# Reshaping a minibinder against an ERCC4 domain-containing protein

An arginine stands out from one helix of our target, an ERCC4 domain-containing protein, placing a positive charge beside a largely hydrophobic surface. Facing it is a helical minibinder of 76 residues. Nothing here is measured experimentally: all structures and binding effects are computational predictions.

Target sequence: MSVLFIDSREPKQVTSVVQRIAAYEGLRCHVTPLEYGDYATEHAVCERKTAEDLLASSKDGRLFRQLGHALAVDKEMMLLVTGTTEPVDALYGLIASVMVRYGFQVLHEQSEQAGLWIMVKWLKKCEQRAQGRPHKLAVEVLVAKLLGVPLNVAQHIVVQYKPRELFALVTQGAEELKQVPGVGKRRIEQMQARMEQWLRYY

Starting binder: SRRRRRTARIIRRIFRIMREHRFSRKGLLSALELILMVAYGDSEEELLEFLREESGNFTPRQLRLLEKVVRDSFRQ

The two are predicted to dock like this:
């Protein structure tokens, strides 16, 4: 039987709802401090934010630090965003940016209860998929998350460059990176912007 | 695999040090590069050599913590 770990810092009101859903889905719960995320199983982890918190944490750097911690997690990752906030255009743009630039799965659901239901079912399905398949951390996945590039681009990068070379080329914005399939001027600028985000918010 | 779990553990510990201790801009760049080297599977020797070469970018406490993470992780 899979265990759903609940971070002890989550609000009791939300924790109680998740515990009831988990019982319904046949998962045992354990409330404990989590190093990463708010809800976790062996093979999956979810971070939960309200729409207001998402926007606020993007401005004060907390969002990027939280996403950075996820780079070290050898699990399937989802960001659950509940509710809505103004300006809606900025919220939707940020959600899209998280998916495109950071490669995270995002579920945006205005109803908190509906979001929590989908989250628990998602965690359960990740565990079912993982049966007989141990989770793995591939270097290409980490490079993709760290530099904000699609996995296929990261695969080409890993084949072409060692870490010191890659890091130097990205920080310099070197034209040489265009040799990599899928890397043009815009992609180089995106990689540099991702590096600046790390530097700004750590 | 055992190697992948070690890799994930080292990277988590490096990120924790970065969160808990204020790094300079140069120190953050060096720590991110170290994380990439770990992901590539670089050896303990290569990681420690990198830290020695980049030692000027860290405080003595930061350097000791990073070296300890590397050494401890490869002893297991």
């Amino acid at each position: 039987m899979s265990v759903l770990f609940i971070d002890s810092r989550e609000p009791k009101q939300v924790t109680s709802v998740v515990q009831r859903i988990a019982a319904y889905e046949g998962l045992r719960c354990h409330v404990t401090p989590l190093e990463y995320g708010d809800y976790a199983t062996e093979h999956a982890v979810c971070e939960r934010k309200t729409a207001e918190d998402l926007l606020a944490s993007s401005k004060d750097g907390r969002l990027f630090r939280q996403l950075g911690h996820a780079l070290a997690v050898d699990k399937e990752m989802m960001l659950l965003v509940t509710g809505t906030t103004e300006p809606v255009d900025a919220l939707y743009g940020l959600i899209a940016s998280v998916m495109v630039r950071y490669g995270f799965q995002v579920l945006h659901e205005q109803s908190e209860q509906a979001g929590l239901w989908i989250m628990v079912k998602w965690l359960k399905k990740c565990e079912q998929r993982a049966q007989g398949r141990p989770h793995k951390l591939a270097v290409e996945v980490l490079v993709a998350k760290l530099l904000g590039v699609p996995l296929n681009v990261a695969q080409h990068i890993v084949v072409q460059y060692k870490p010191r070379e890659l890091f130097a080329l990205v920080t310099q914005g070197a034209e040489e990176l265009k040799q990599v399939p899928g890397v043009g001027k815009r992609r180089i600028e995106q990689m540099q912007a991702r590096m600046e985000q790390w530097l700004r918010y750590y | 695999s055992r190697r992948r779990r070690r890799t994930a553990r080292i990277i988590r510990r490096i990120f924790r040090i970065m969160r808990e201790h204020r790094f300079s801009r140069k120190g953050l760049l060096s720590a991110l590069e170290l994380i990439l080297m770990v992901a590539y599977g670089d050896s303990e020797e290569e990681l420690l050599e990198f830290l020695r070469e980049e030692s000027g970018n860290f405080t003595p406490r930061q350097l000791r913590l990073l070296e300890k993470v590397v050494r401890d992780s490869f002893r297991q």

That arginine is R164. At the start, the binder's E33, E53 and E54 form salt bridges with it. The binder's second helix lies along the target's L142, L146, P163, F167, W198 and L199, while its first helix reaches the target's A72 and Y202. Every replacement below is in the binder, and each mutant is built from and compared with the best design so far.

## 1. R25E and I35R

With R25E and I35R, binding to the target drops, per the model. In the second helix, R25 forms a salt bridge with the target's E196 and rests on L199, while I35 grazes the target's L142. The mutant has no reliable pose. Glutamate could repel E196, and arginine may be ill suited to a hydrophobic neighbour, but the two effects cannot be separated. The starting design stays.

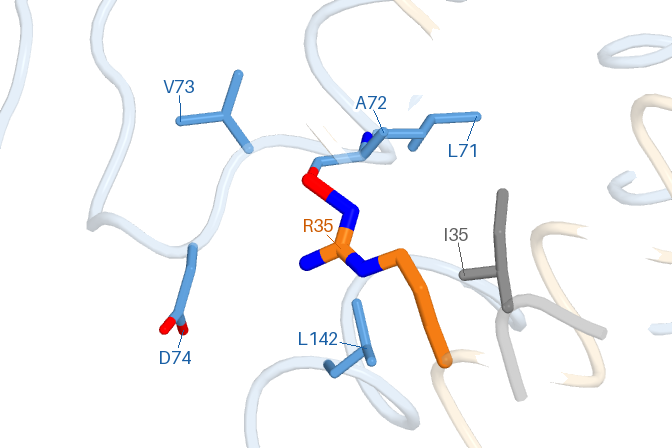
I35R near the target's L71, A72 and L142, with the old side chain gray, the new one orange and target residues blue. These views use one predicted model apiece and draw its polar contacts as dashes; the description keeps to bonds found in a majority of the models.

## 2. F15S and E53W

The F15S, E53W mutant is predicted to bind the target worse. F15, in the first helix, nestles among the target's L71, A72, W198 and Y202, and E53, in the third, pairs with the target's R164. The model cannot place this mutant with confidence. Serine is probably too small and polar to stand in for the ring, though the bulky tryptophan may also contribute. Neither is kept.

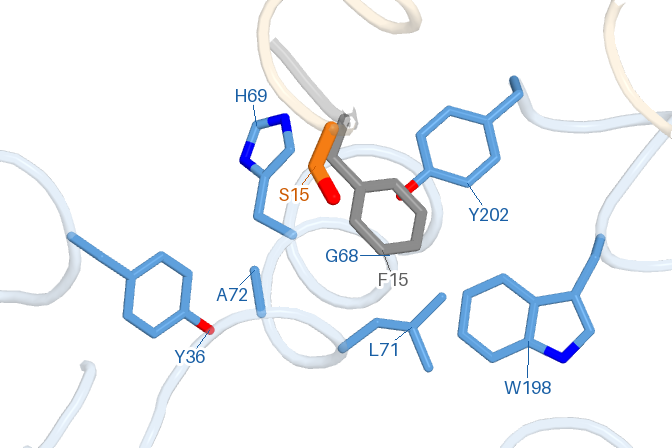
F15S among the target's L71, A72, W198 and Y202.

## 3. L32V and E53N

The L32V, E53N mutant probably binds less strongly, by the model's estimate. L32 in the second helix lies against the target's F167 and W198, and no dependable pose emerges after the change. Valine may be too short to reach those rings, while asparagine gives up the charge that pairs with R164. Either could matter, and we keep the starting design.

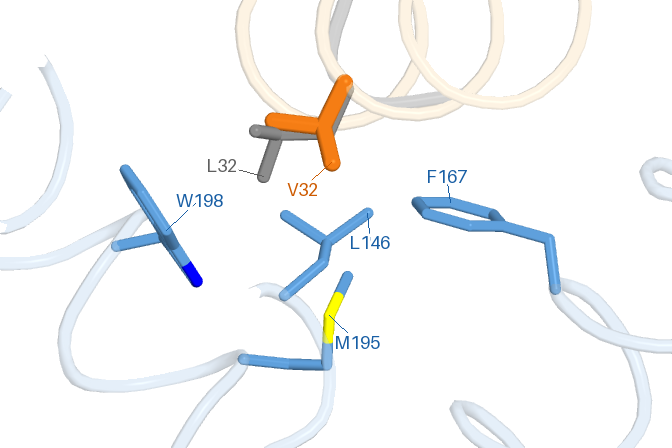
L32V laid onto the earlier pose, beside the target's F167 and W198.

## 4. L32I and L36V

For this binder, L32I with L36V is predicted to be roughly binding-neutral. I32 retains the target's F167 and W198 and adds M195. One turn along the helix, V36 holds the target's P163 but lets go of L146 and F167. The binder's R16 also loses its salt bridge to the target's E35. Position 32 thus seems to accept another hydrophobic side chain of leucine's size, whose added contact might offset the losses. The mutant is not adopted.

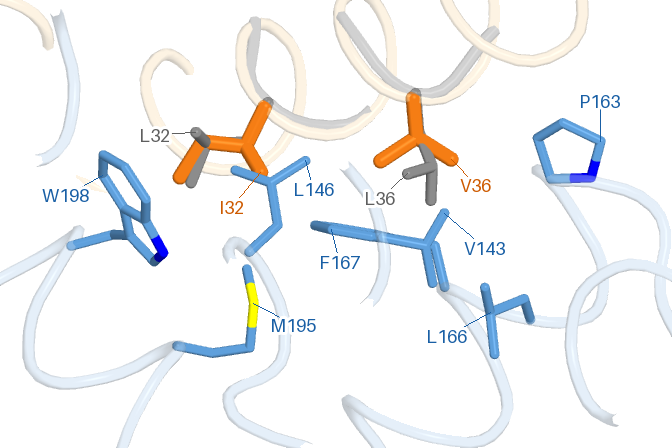
L32I and L36V with the target's L146, P163, F167, M195 and W198.

## 5. I35M and E53Q

I35M and E53Q leave the binder's predicted affinity about where it was. Methionine, like isoleucine, only brushes the target's L142. Glutamine trades the salt bridge with R164 for a faint contact. That bridge appears dispensable, which suggests that lost charge at position 53 does not by itself explain mutants 2 and 3. The starting design remains the best so far.

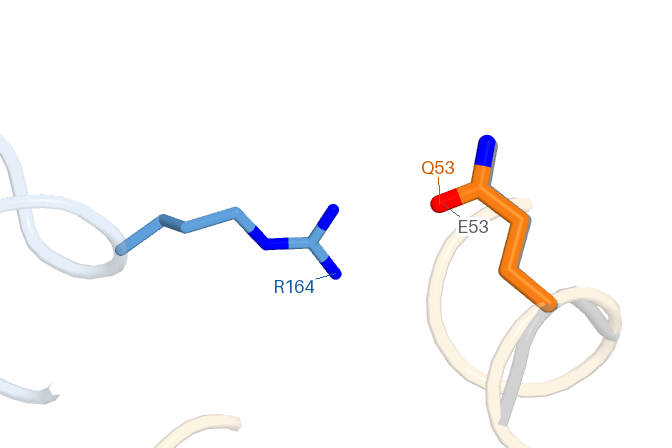
E53Q beside the target's R164, with the old binder laid onto the new pose.

## 6. A39Y

Applied to the best design so far, A39Y disfavors predicted binding. A39, late in the second helix, sits against the target's V139 and L142. With tyrosine there, the pose becomes uncertain. This replacement is made alone, so the loss belongs to it, and the likely reason is that a large ring cannot fit where a methyl group does. Alanine stays.

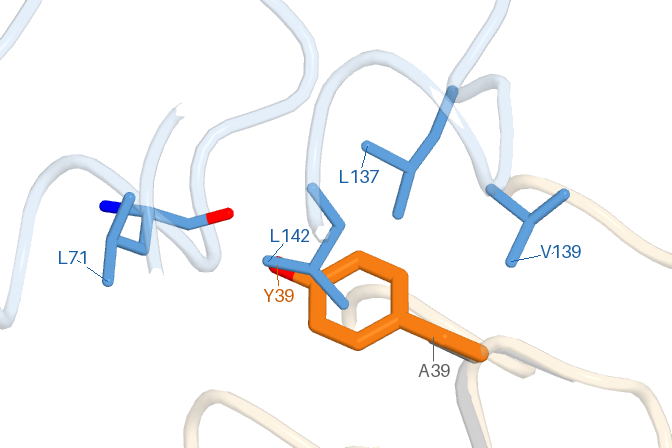
A39Y laid onto the earlier pose, near the target's V139 and L142.

## 7. A8R and L29K

With A8R and L29K, modelled binding rises. In the first helix, A8 skims the target's A72, D74 and L137, whereas R8 skims H135 and K136. In the second, L29 rests on the target's L199, whereas K29 makes only light contact with F167, T171 and L199. These marginal contacts do not explain the gain, and neither replacement can claim it alone. Both are carried forward.

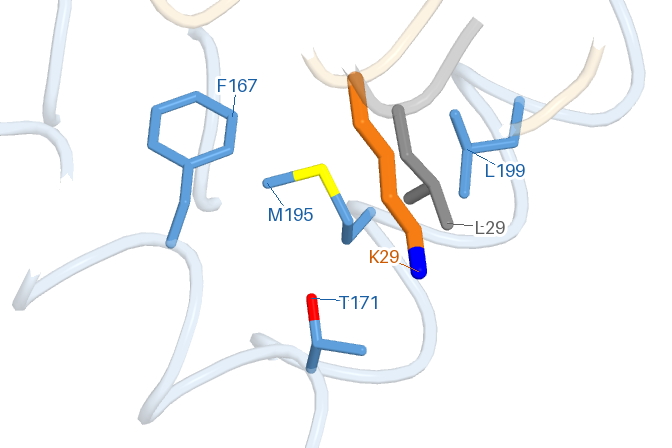
L29K near the target's F167, T171 and L199.

## 8. M18R

The M18R mutant is expected to bind the target about as well as the best design so far. M18, in the first helix, leans on the target's Y202. Arginine keeps that contact and adds a hydrogen bond to the backbone of Y201. The pose shifts, however: the binder's R12 gains a salt bridge with the target's E35, and F15 meets the target's G68 but leaves W198 and Y202. The binder's L32 also leaves W198. New polar contacts may simply balance lost packing, and we retain methionine.

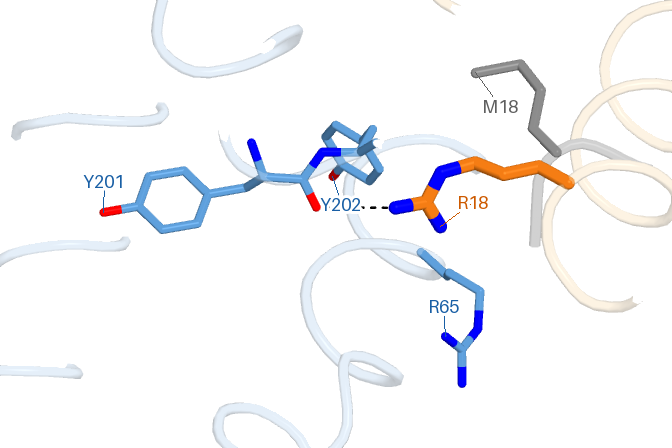
M18R with the target's Y201 and Y202, the old binder laid onto the new pose.

## 9. S1D and A39D

The S1D, A39D mutant probably binds far less strongly, according to the prediction. S1, at the binder's tip, has no lasting target contact, while A39 sits against the target's V139. No trustworthy pose is found. Position 39 is the likelier cause, since pressing a carboxylate against a hydrophobic surface strips away its water without supplying a partner. Both replacements are dropped.

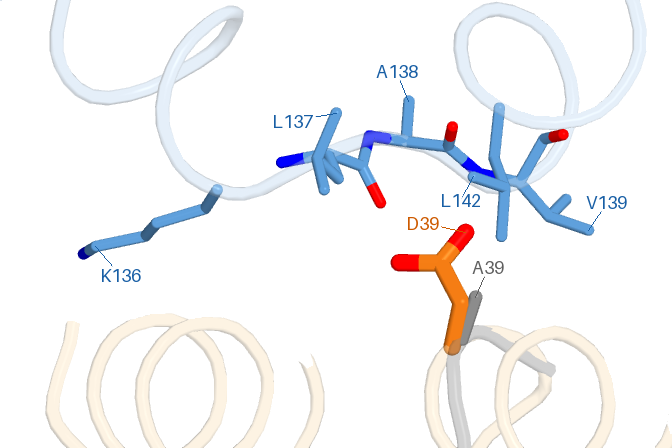
A39D laid onto the earlier pose, near the target's V139 and L142.

## 10. K29Y and E33Y

For this binder, K29Y with E33Y hinders predicted binding. K29 lightly touches the target's F167, T171 and L199, and E33 both lies against R164 and pairs with its charge. The model does not settle on a pose for the mutant. Tyrosines on successive turns may crowd the interface, and the salt bridge from position 33 is no longer possible. Neither is kept.

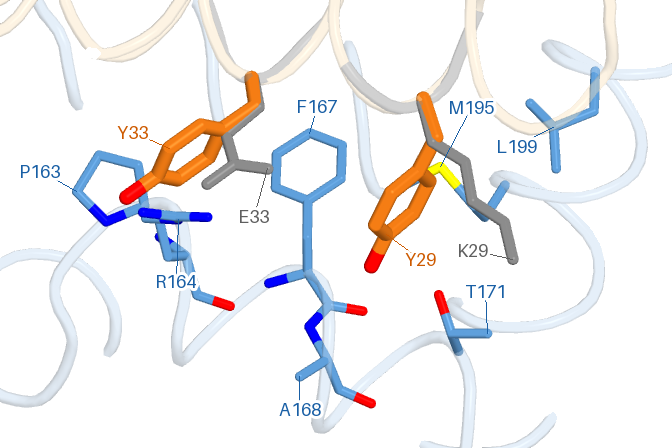
K29Y and E33Y laid onto the earlier pose, with the target's R164, F167 and L199.

## 11. Y40M

Y40M renders the binder far more potent at binding the target, as modelled. At the end of the second helix, Y40 contacts the target's V139, V158 and P163 and hydrogen-bonds to the backbone of Y161. Methionine gives up that bond and V139, keeps V158 and P163, and reaches V143.

The rest of the helix adjusts. The binder's L32, I35 and L36 gain the target's L199, L146 and L166, respectively, while the binder's E33, L36 and A39 lose packing against R164, L142 and V139. A slim, flexible side chain plausibly lets the helix seat better than a rigid ring does, which can be worth more than a hydrogen bond. Y40M is carried forward.

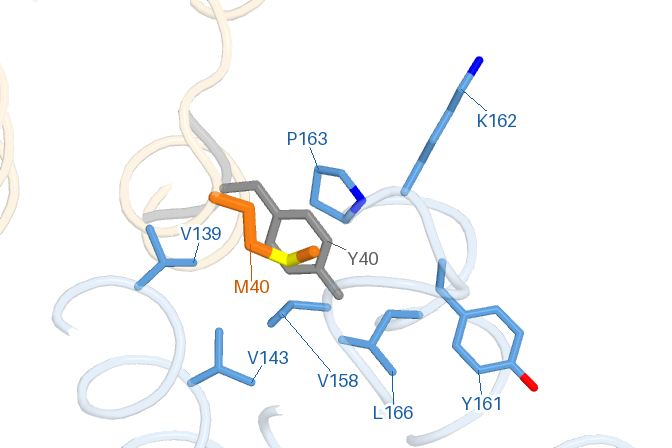
Y40M among the target's V143, V158, Y161 and P163, with the old binder laid onto the new pose.

## 12. I11V and K29L

Applied to the best design so far, I11V with K29L favors predicted binding. I11, in the first helix, grazes the target's L71, A72 and L142, and valine grazes only L142. K29 by now rests on the target's L199; the restored leucine covers F167 as well, although the binder's L32 loses L199. Leucine plausibly suits this hydrophobic patch, hinting that mutant 7 may owe its gain to A8R, but neither pair is separated. Both replacements are kept.

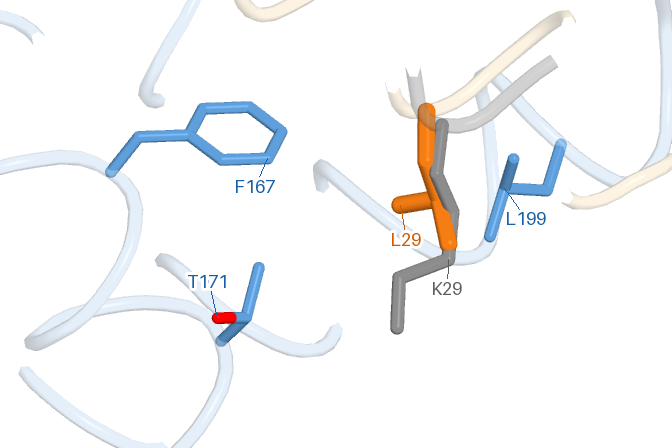
K29L beside the target's F167, T171 and L199.

## 13. L29K, E33K and L36E

With L29K, E33K and L36E, computed binding falls sharply. L29 covers the target's F167 and L199, E33 pairs with R164 and touches F167, and L36 is surrounded by V143, L146, P163, L166 and F167. The mutant cannot be placed reliably. Lysine at 29 has been tolerated before, so suspicion falls on burying glutamate at 36 and facing R164 with a positive charge at 33. None is adopted.

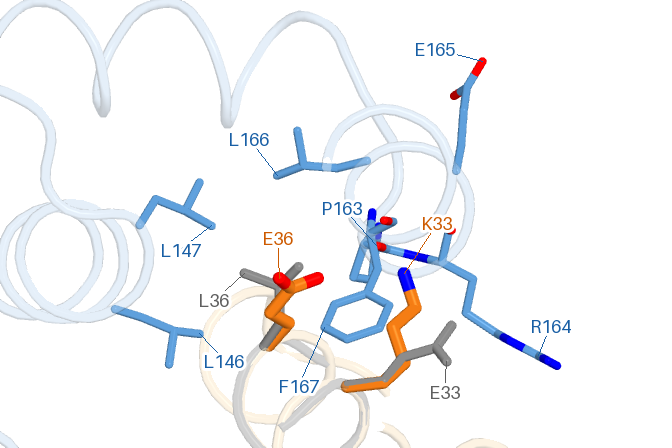
L36E and E33K laid onto the earlier pose, near the target's L146, R164, L166 and F167.

## 14. L29K, L32A and K68A

The L29K, L32A, K68A mutant is predicted to bind the target much worse. L29 and L32 together cover the target's F167, L199 and W198, while K68, in the fourth helix, makes no persistent contact. Again there is no convincing pose. Alanine at 32 probably leaves a gap against the aromatic rings, consistent with the valine mutant, though neither tests that position alone. The best design so far is unchanged.

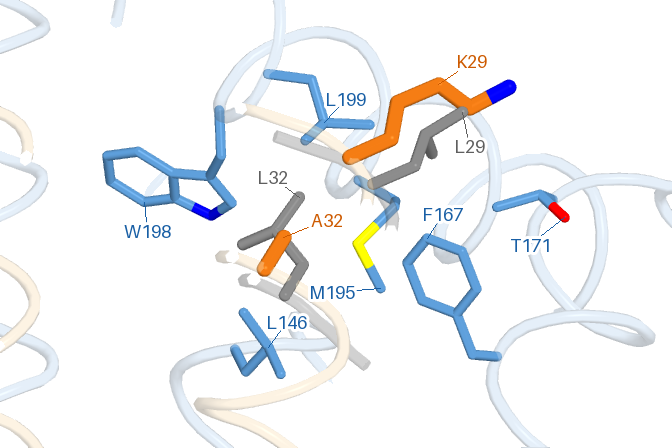
L32A and L29K with the target's F167, W198 and L199.

## 15. R4A, D42E and E54K

The R4A, D42E, E54K mutant probably binds more strongly, the model suggests. Alanine at 4, in the first helix, loses arginine's hydrogen bond to the backbone of the target's H135. In the loop after the second helix, the longer E42 settles against the target's P163, which D42 only brushes. In the third helix, K54 replaces a salt bridge to R164 with a nearby like charge. The added packing may help, but the contacts do not readily explain the gain. All three are carried forward.

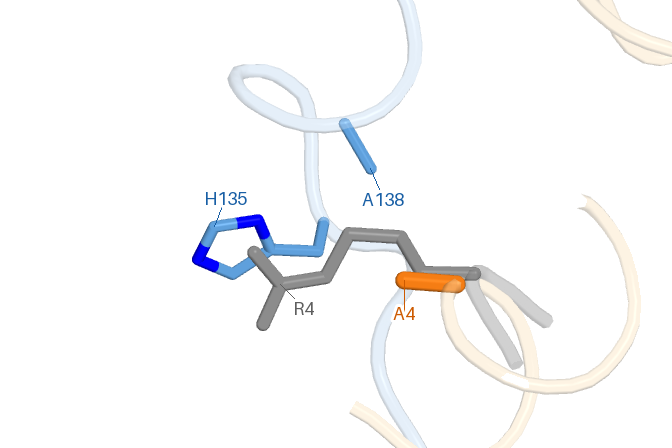
R4A near the target's H135 and A138, with the old binder laid onto the new pose.

## 16. M18R and R64E

For this binder, M18R with R64E greatly hinders predicted binding. R18 keeps methionine's contact with the target's Y202 and hydrogen-bonds to its backbone. Position 64, in the fourth helix, has no steady target contact before or after. The binder's R19 loses Y202, while L32 gains the target's L199. These small changes do not account for so large a drop. M18R is neutral in an earlier design, so R64E or the changed background may be responsible. Neither replacement is kept.

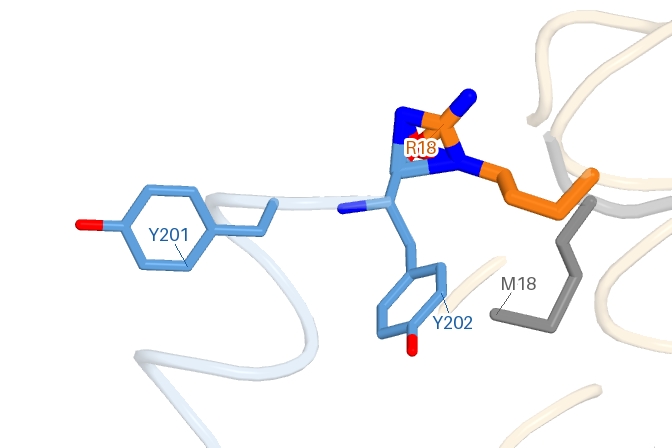
M18R with the target's Y201 and Y202, the old binder laid onto the new pose.

## The best design

Mutant 15 is the best overall, carrying R4A, A8R, I11V, Y40M, D42E and E54K. It is predicted to bind far better than the starting design, with a confidently modelled interface.

Final binder: SRRARRTRRIVRRIFRIMREHRFSRKGLLSALELILMVAMGESEEELLEFLREKSGNFTPRQLRLLEKVVRDSFRQ

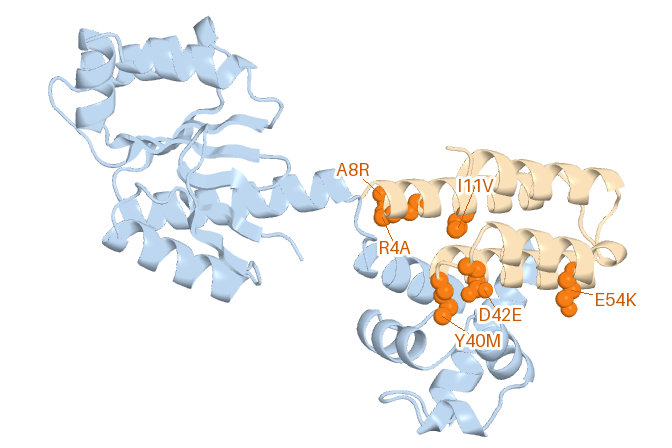
The final complex, with the target pale blue, the binder pale orange and side chains that differ from the start as orange spheres.

## What this target wants

The predictions favor a hydrophobic face on the binder's second helix. Leucines at 28, 29, 32 and 36 cover the target's L146, P163, L166, F167, W198, L199 and Y202, with some tolerance for isoleucine at 32 paired with valine at 36. The clearest preferences are for flexible methionine over tyrosine at 40, against the target's V143, V158 and P163, and for small alanine over tyrosine at 39. From the first helix, F15 and M18 extend the packing to the target's Y202.

Around this core, the favored designs keep the binder's R25 opposite the target's E196 and its E33 opposite R164. The salt bridges from binder positions 53 and 54 appear more negotiable.

The predictions argue against bulk at 39. More tentatively, because these replacements come in combinations, they also argue against negative charge at 36 or 39, arginine at 35, smaller side chains at 15 or 32, and charge reversal at 25 or 33.